Side-chain swaps in a minibinder against a Streptomyces TetR-family domain

A histidine in a loop stood out in an otherwise helical site, rich in arginines and nonpolar side chains, on the target: the C-terminal domain of a Streptomyces TetR/AcrR family transcriptional regulator. All structures and binding effects here were computed, and experiments might show something different.

Target: MLSVARALRRRLRDHPHLVALVHERGLTDRMFLPAQRVLAREAHAAGLRGERAAEFVRAVQFQVVGHVLVERNRERAPAQHPAQEELRDAVSAGDDPALARALARPVDTERLFTTAVGALVRALLAPREEHPGADGRPGSR

Starting binder: DEFAELLARSKSIEYRVEEFVSSSPSDEDKDKLLDEIVDVFQERMEAAFENPDPDELLDDAFDEMERLFAKLFGGADN

Backbone model:
Amino acid sequence: MLSVARALRRRLRDHPHLVALVHERGLTDRMFLPAQRVLAREAHAAGLRGERAAEFVRAVQFQVVGHVLVERNRERAPAQHPAQEELRDAVSAGDDPALARALARPVDTERLFTTAVGALVRALLAPREEHPGADGRPGSR
Amino acid sequence: DEFAELLARSKSIEYRVEEFVSSSPSDEDKDKLLDEIVDVFQERMEAAFENPDPDELLDDAFDEMERLFAKLFGGADN
Repeated sequence: MLSVARALRRRLRDHPHLVALVHERGLTDRMFLPAQRVLAREAHAAGLRGERAAEFVRAVQFQVVGHVLVERNRERAPAQHPAQEELRDAVSAGDDPALARALARPVDTERLFTTAVGALVRALLAPREEHPGADGRPGSR
Repeated sequence: DEFAELLARSKSIEYRVEEFVSSSPSDEDKDKLLDEIVDVFQERMEAAFENPDPDELLDDAFDEMERLFAKLFGGADN
């Protein structure tokens, strides 16, 4: 699960021109279909079904794409960096100098991605609280 | 072996793209070749994800897809 997400992130980051061409030609859904199929198999192997399996596939896909887009945008538009500098300055005047120092460093995007997706996957695979109407019964699938 | 056949299809498509670029192809012929490129890419990705060490297979698939798209669209800025 995490290995598929990591592999996809790396290739999307390593091939920005392909990603742009695929998007321009309207082929984005076809490009992601193999990854979605693998994620669906992983969800099923973990015991997810129906709407929960769909939620898993979409959530992981959105997380991967979202990280790639934000990471590329920060690389192309350094002006977004000032928001972090402003937060760092505000926090250094406050109670948490360790946070201020951490925000002054460049983002370790590989580590952040691994941490975020790992937490997401654990949450999506955790047993849910049961409610009488919330059994996840699919209406259309 | 089915993976070897898949790679052979990929190579056949590469040769066809090179012939295609050197001619005056119709829009319909472009669409058909584009569909074949995408279909082979999908199959290569699925095969790579079934491999216990997928990294090289994924790199090769993405590299080939990028090369073919660049040739097919000729001179397009990225």

The 78-residue binder met the target through its helices 2 and 3. Each mutant was built on, and compared with, the working design, meaning the best so far. Residues are the binder's unless assigned to the target.

Mutant 1. D35F+F73R replaced Asp35, salt-bridged to target Arg30, and Phe73, which rested on target Arg25. Predicted affinity decreased sharply. Phe35 lay against target Leu27, while Arg73 reached target Leu21 and Glu24. The new charge pairing with Glu24 apparently could not repay the lost contacts.

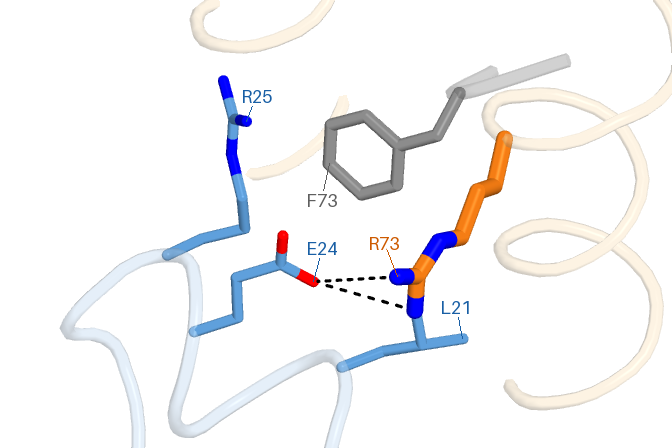
F73R with target Leu21, Glu24 and Arg25; close-ups show old side chains in gray, new ones in orange and target residues in blue. The close-ups each come from a single predicted structure, whose polar contacts are dashed; a bond that most other predictions lack is treated as absent in the text.

Mutant 2. F62M+N78S changed Phe62, seated against target Arg11, His15 and Met31, and Asn78, a loop residue without steady contact. The pair was predicted to weaken binding. Met62 exchanged target Met31 for Leu18, and Ser78 remained free. A flexible chain may fill this spot less well than a ring.

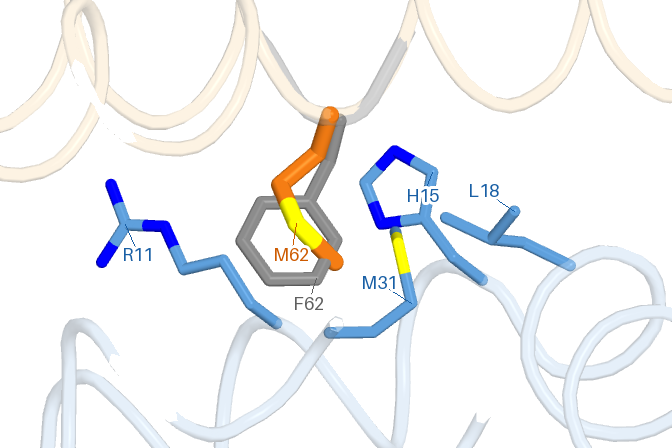
F62M with target Arg11, His15, Leu18 and Met31.

Mutant 3. L34F+D35Q+E46V+E66Q altered Leu34, on target Leu27; Asp35 and Glu46, paired with target Arg30 and Arg37; and Glu66, on target His15 and Leu18. The calculation disfavored it. Phe34 and Gln66 added contacts, but both swapped salt bridges vanished, along with that from Asp39 to target Arg30. Losing acidic partners for the arginines was a plausible cause.

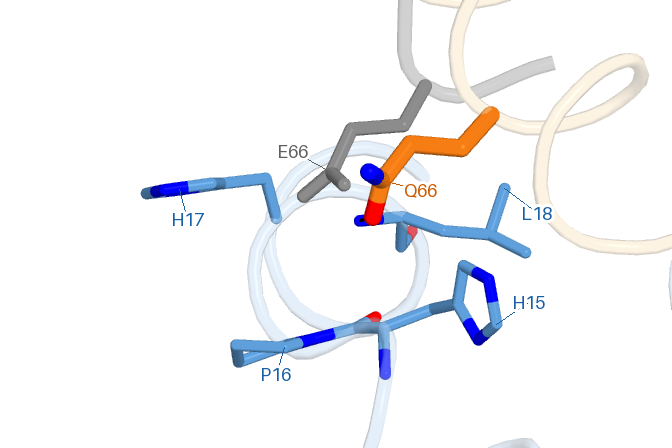
E66Q with target His15, Pro16, His17 and Leu18.

Mutant 4. In F41W+E50D+D63S+F69L, Phe41 and Glu50 had only grazed the target, Asp63 had hydrogen-bonded to target His15, and Phe69 had covered target Leu18, Leu21, Val22 and Leu27. Predicted affinity hardly moved. Trp41 settled on target Met31 and Pro34, and Asp50 paired with target Arg41, perhaps offsetting the faint contacts of Ser63 and Leu69.

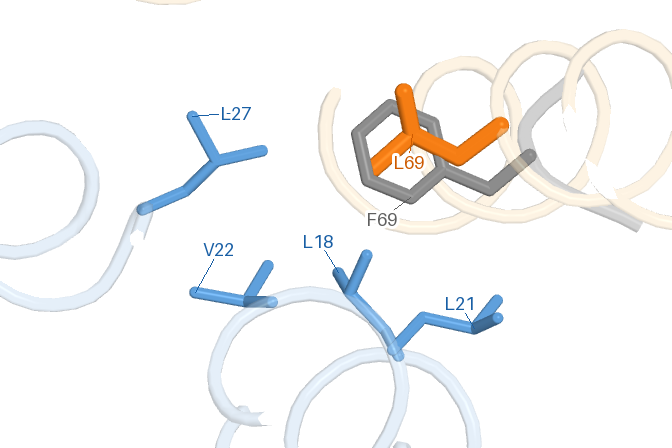
F69L with target Leu18, Leu21, Val22 and Leu27.

Mutant 5. L58I+E66N+F69Y+F73M ran along helix 3, where the old residues had touched target Arg11, His15 and Leu18, the Leu21 patch, and Arg25, respectively. It was predicted to bind far worse. No reliable bound arrangement emerged, so contacts could not explain the drop.

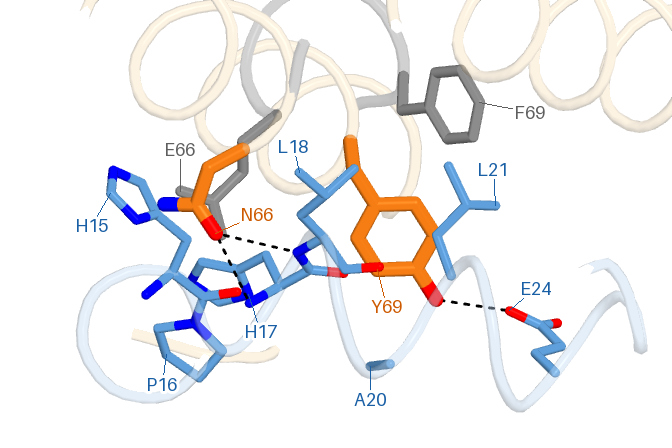
E66N and F69Y with target residues including His15, Leu18 and Leu21.

Mutant 6. D59E+F62H lengthened Asp59, a salt-bridge partner of target Arg11, and exchanged the Phe62 ring beside target His15 and Met31. These swaps were expected to hurt badly. The binder's placement was uncertain, though a smaller, polar ring might suit that partly nonpolar surface poorly.

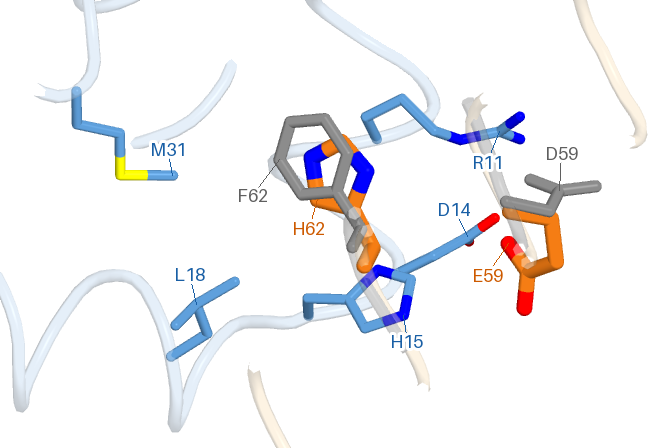
F62H and D59E with target Arg11, Asp14, His15, Leu18 and Met31.

Mutant 7. V38M+E46D changed two helix 2 residues: Val38, against target Arg30, and Glu46, against target Pro34 and Arg37. Predicted affinity increased, and this became the working design. Met38 spanned target Leu27, Arg30 and Met31, Asp46 kept the salt bridge, and Phe41 engaged target Met31. Methionine's reach probably improved packing, although neither swap was tested alone.

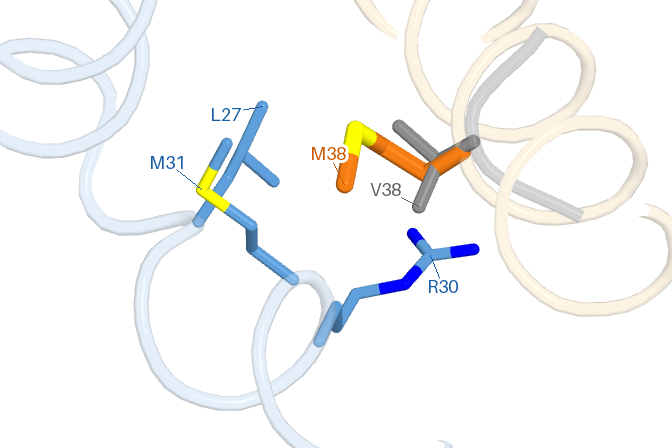
V38M with target Leu27, Arg30 and Met31.

Mutant 8. D46I+F69I replaced Asp46, paired with target Arg37, and Phe69, spread over the target's leucine-rich patch. The mutant was predicted to bind worse. Ile46 still touched target Pro34 and Arg37 but carried no charge, and Ile69 retained only target Leu21. Since Leu69 had been tolerated amid other swaps, the missing salt bridge seemed the likelier cause.

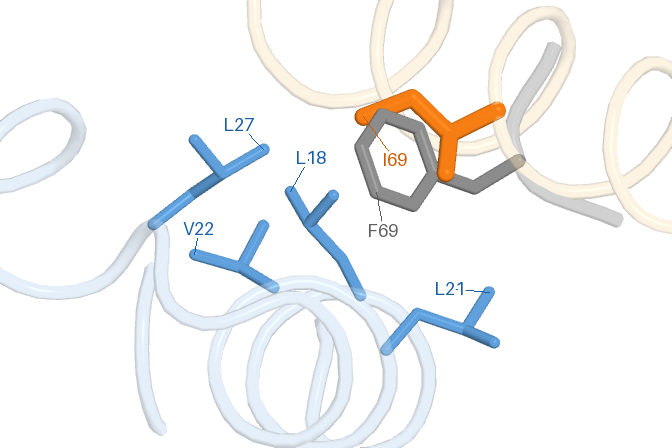
F69I with target Leu18, Leu21, Val22 and Leu27.

Mutant 9. F49Y+D55L+D59E+E66G involved Phe49, on target Val4, Pro34, Ala35 and Val38; Asp55 and Asp59, both paired with target Arg11; and Glu66, on target His15 and Leu18. The calculation strongly disfavored it and gave no trustworthy complex. Removing an acid beside the arginine and placing glycine within a helix were both possible causes.

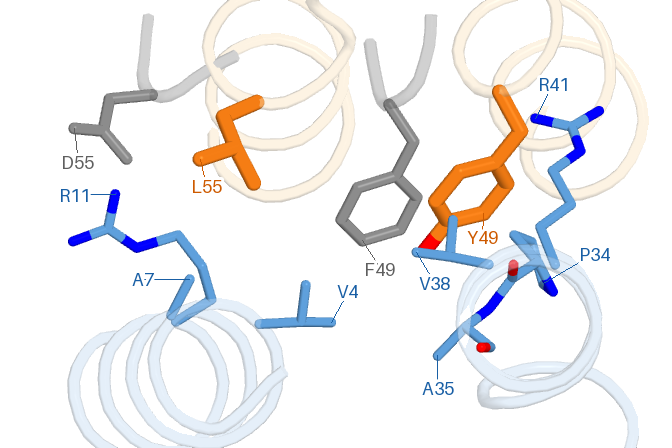
F49Y and D55L with target residues including Val4, Arg11, Pro34 and Val38.

Mutant 10. M38V+M45Q+D46E+D63K restored the starting residues at 38 and 46, beside target Arg30 and Arg37, and replaced Met45, on target Pro34, and Asp63, bonded to target His15. Predicted affinity decreased. Gln45 hydrogen-bonded to the backbone of target Met31, but Val38 reached only target Arg30 and Lys63 lost the histidine bond. Thinner packing at 38 may have contributed.

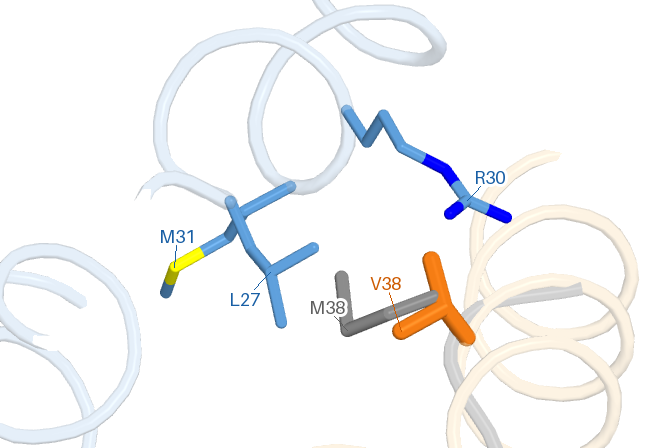
M38V with target Leu27, Arg30 and Met31.

Mutant 11. D35R+M38I+F62W+E66F changed Asp35 and Met38, both at target Arg30, and Phe62 and Glu66, both at target His15. The set was predicted to weaken binding greatly, and its docking was unreliable. Arg35 might have been repelled by target Arg30, but no single swap could be blamed.

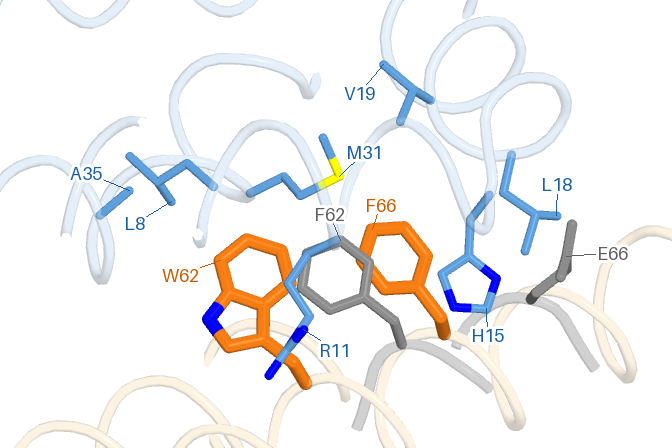
E66F and F62W with target residues including Arg11, His15, Leu18 and Met31.

Mutant 12. M38S+F62Y replaced Met38 and Phe62, which both touched target Met31. It was predicted to bind much worse. Ser38 only brushed the target, and Tyr62 kept target Arg11 and His15 but lost Met31, as did Phe41. Uncovering that methionine probably mattered, as may the loss of Asp39's salt bridge.

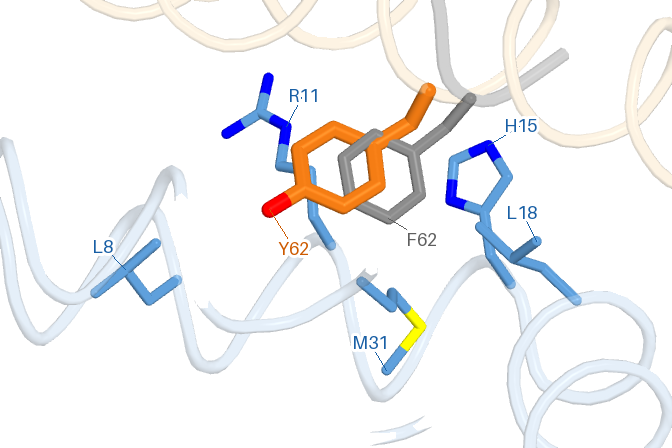
F62Y with target Leu8, Arg11, His15, Leu18 and Met31.

Mutant 13. P54M+D55E+F62W+A76P changed Pro54 and Ala76, neither in steady contact; Asp55, paired with target Arg11; and Phe62, on target Arg11, His15 and Met31. The calculation favored it, making it the working design. Trp62 extended the ring's contacts to target Leu12 and Leu18, Glu55 preserved the salt bridge, Met54 grazed the target, and Pro76 stayed clear. The larger ring likely fitted more fully, suggesting that its companions had caused the drop in mutant 11.

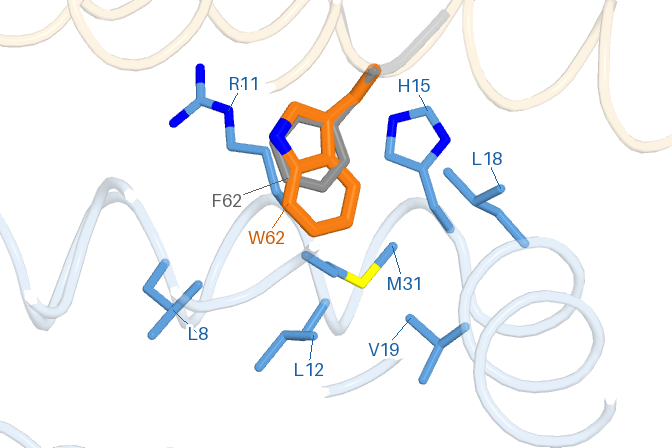
F62W with target residues including Arg11, Leu12, His15, Leu18 and Met31.

Mutant 14. F49Y+F69Q swapped the rings facing the target's Pro34 and Leu21 patches. Predicted binding was about the same. Tyr49 kept all its predecessor's partners, whereas Gln69 held target Leu18 and Leu21 but lost Val22 and Leu27. Full coverage at 69 seemed dispensable.

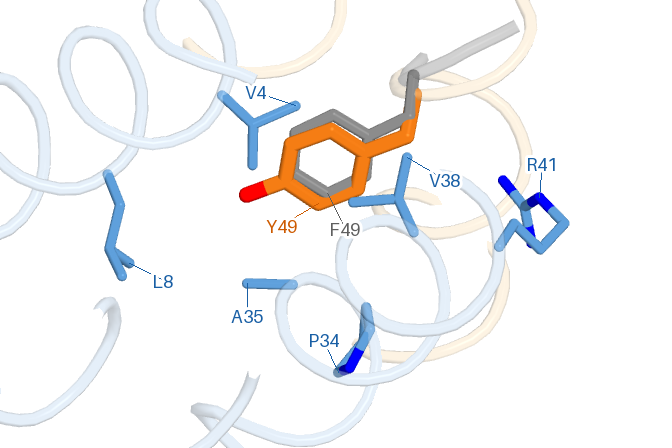
F49Y with target residues including Val4, Pro34, Ala35 and Val38.

Mutant 15. M38L+W62F replaced Met38, now on target Leu27 and Arg30, and Trp62, the broad ring beside target His15. The pair was expected to hurt. Leu38 kept the same partners, while Phe62 lost target Leu12 and Leu18. This pointed to ring size, without excluding a cost from leucine.

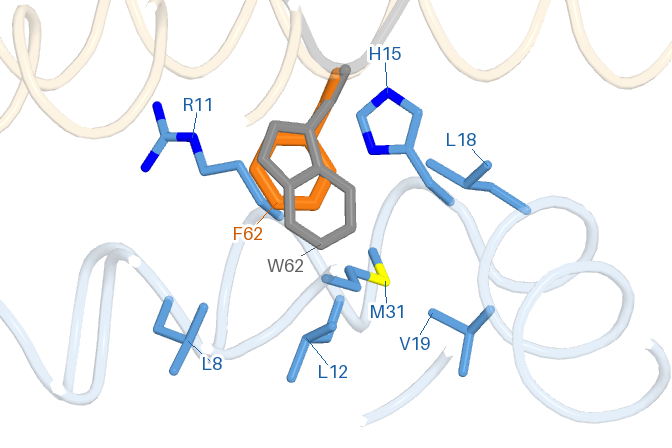
W62F with target residues including Arg11, Leu12, His15, Leu18 and Met31.

Mutant 16. D31Q+M45Q changed Asp31, which skimmed target Arg25, and Met45, on target Pro34. The calculation showed no clear preference. Gln31 made no lasting contact, while Gln45 kept the proline contact and hydrogen-bonded to the backbone of target Met31. That bond perhaps just repaid the cost of taking a polar group out of water.

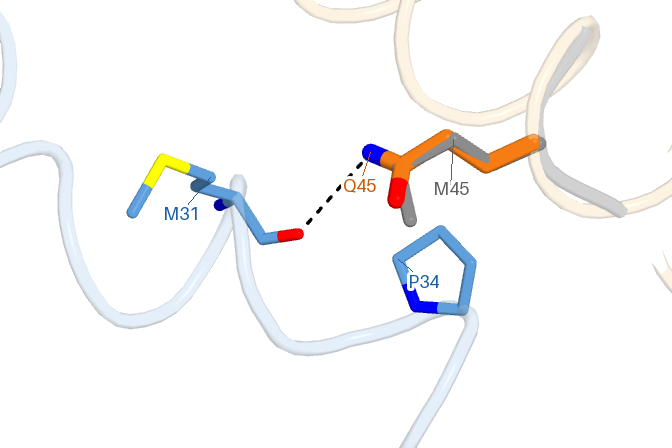
M45Q with target Met31 and Pro34.

Mutant 17. M45Q+F49Y replaced Met45 and Phe49, neighbors on target Pro34. Predicted affinity was essentially unchanged. Gln45 formed the same backbone bond, and Tyr49 lost target Val4 but held Pro34, Ala35 and Val38. Both positions apparently accepted a polar tip while the proline stayed covered.

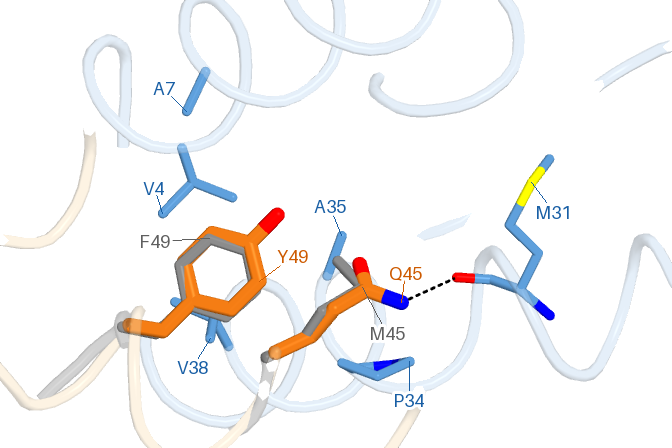
F49Y and M45Q with target residues including Val4, Met31, Pro34 and Val38.

The best design was mutant 13, carrying V38M+E46D+P54M+D55E+F62W+A76P. It was predicted to bind far better than the starting binder, with a confidently modelled interface.

Final binder: DEFAELLARSKSIEYRVEEFVSSSPSDEDKDKLLDEIMDVFQERMDAAFENPDMEELLDDAWDEMERLFAKLFGGPDN

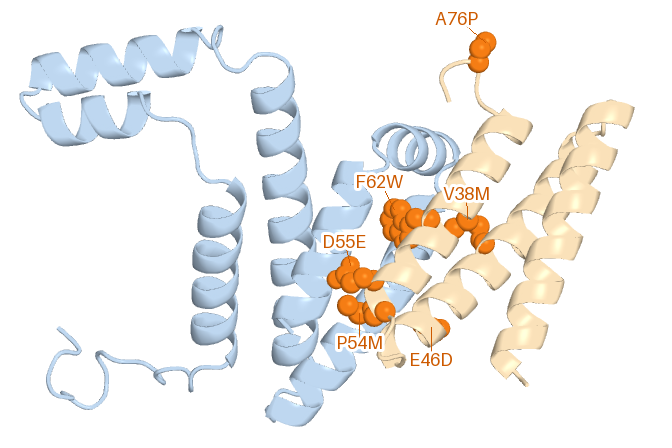
The final complex, with the target in pale blue, the binder in pale orange and side chains that differ from the start as orange spheres.

The predictions favored nonpolar packing bordered by acids, though every swap was judged in combination. For packing, they preferred a large ring at binder position 62, best of all tryptophan, between target Arg11, Leu12, His15, Leu18 and Met31, and a long methionine at 38, against target Leu27 and Arg30. The favored designs placed acids at 35 and 39 for target Arg30, at 46 for target Arg37, and at 55 and 59 for target Arg11, and kept Glu66 beside target His15. There was more latitude at 45 (methionine or glutamine), 49 (phenylalanine or tyrosine) and 69 (phenylalanine, leucine or glutamine). The calculations argued against removing the acids at 35, 46 or 55, shortening the side chain at 38, or putting a smaller or more polar residue at 62.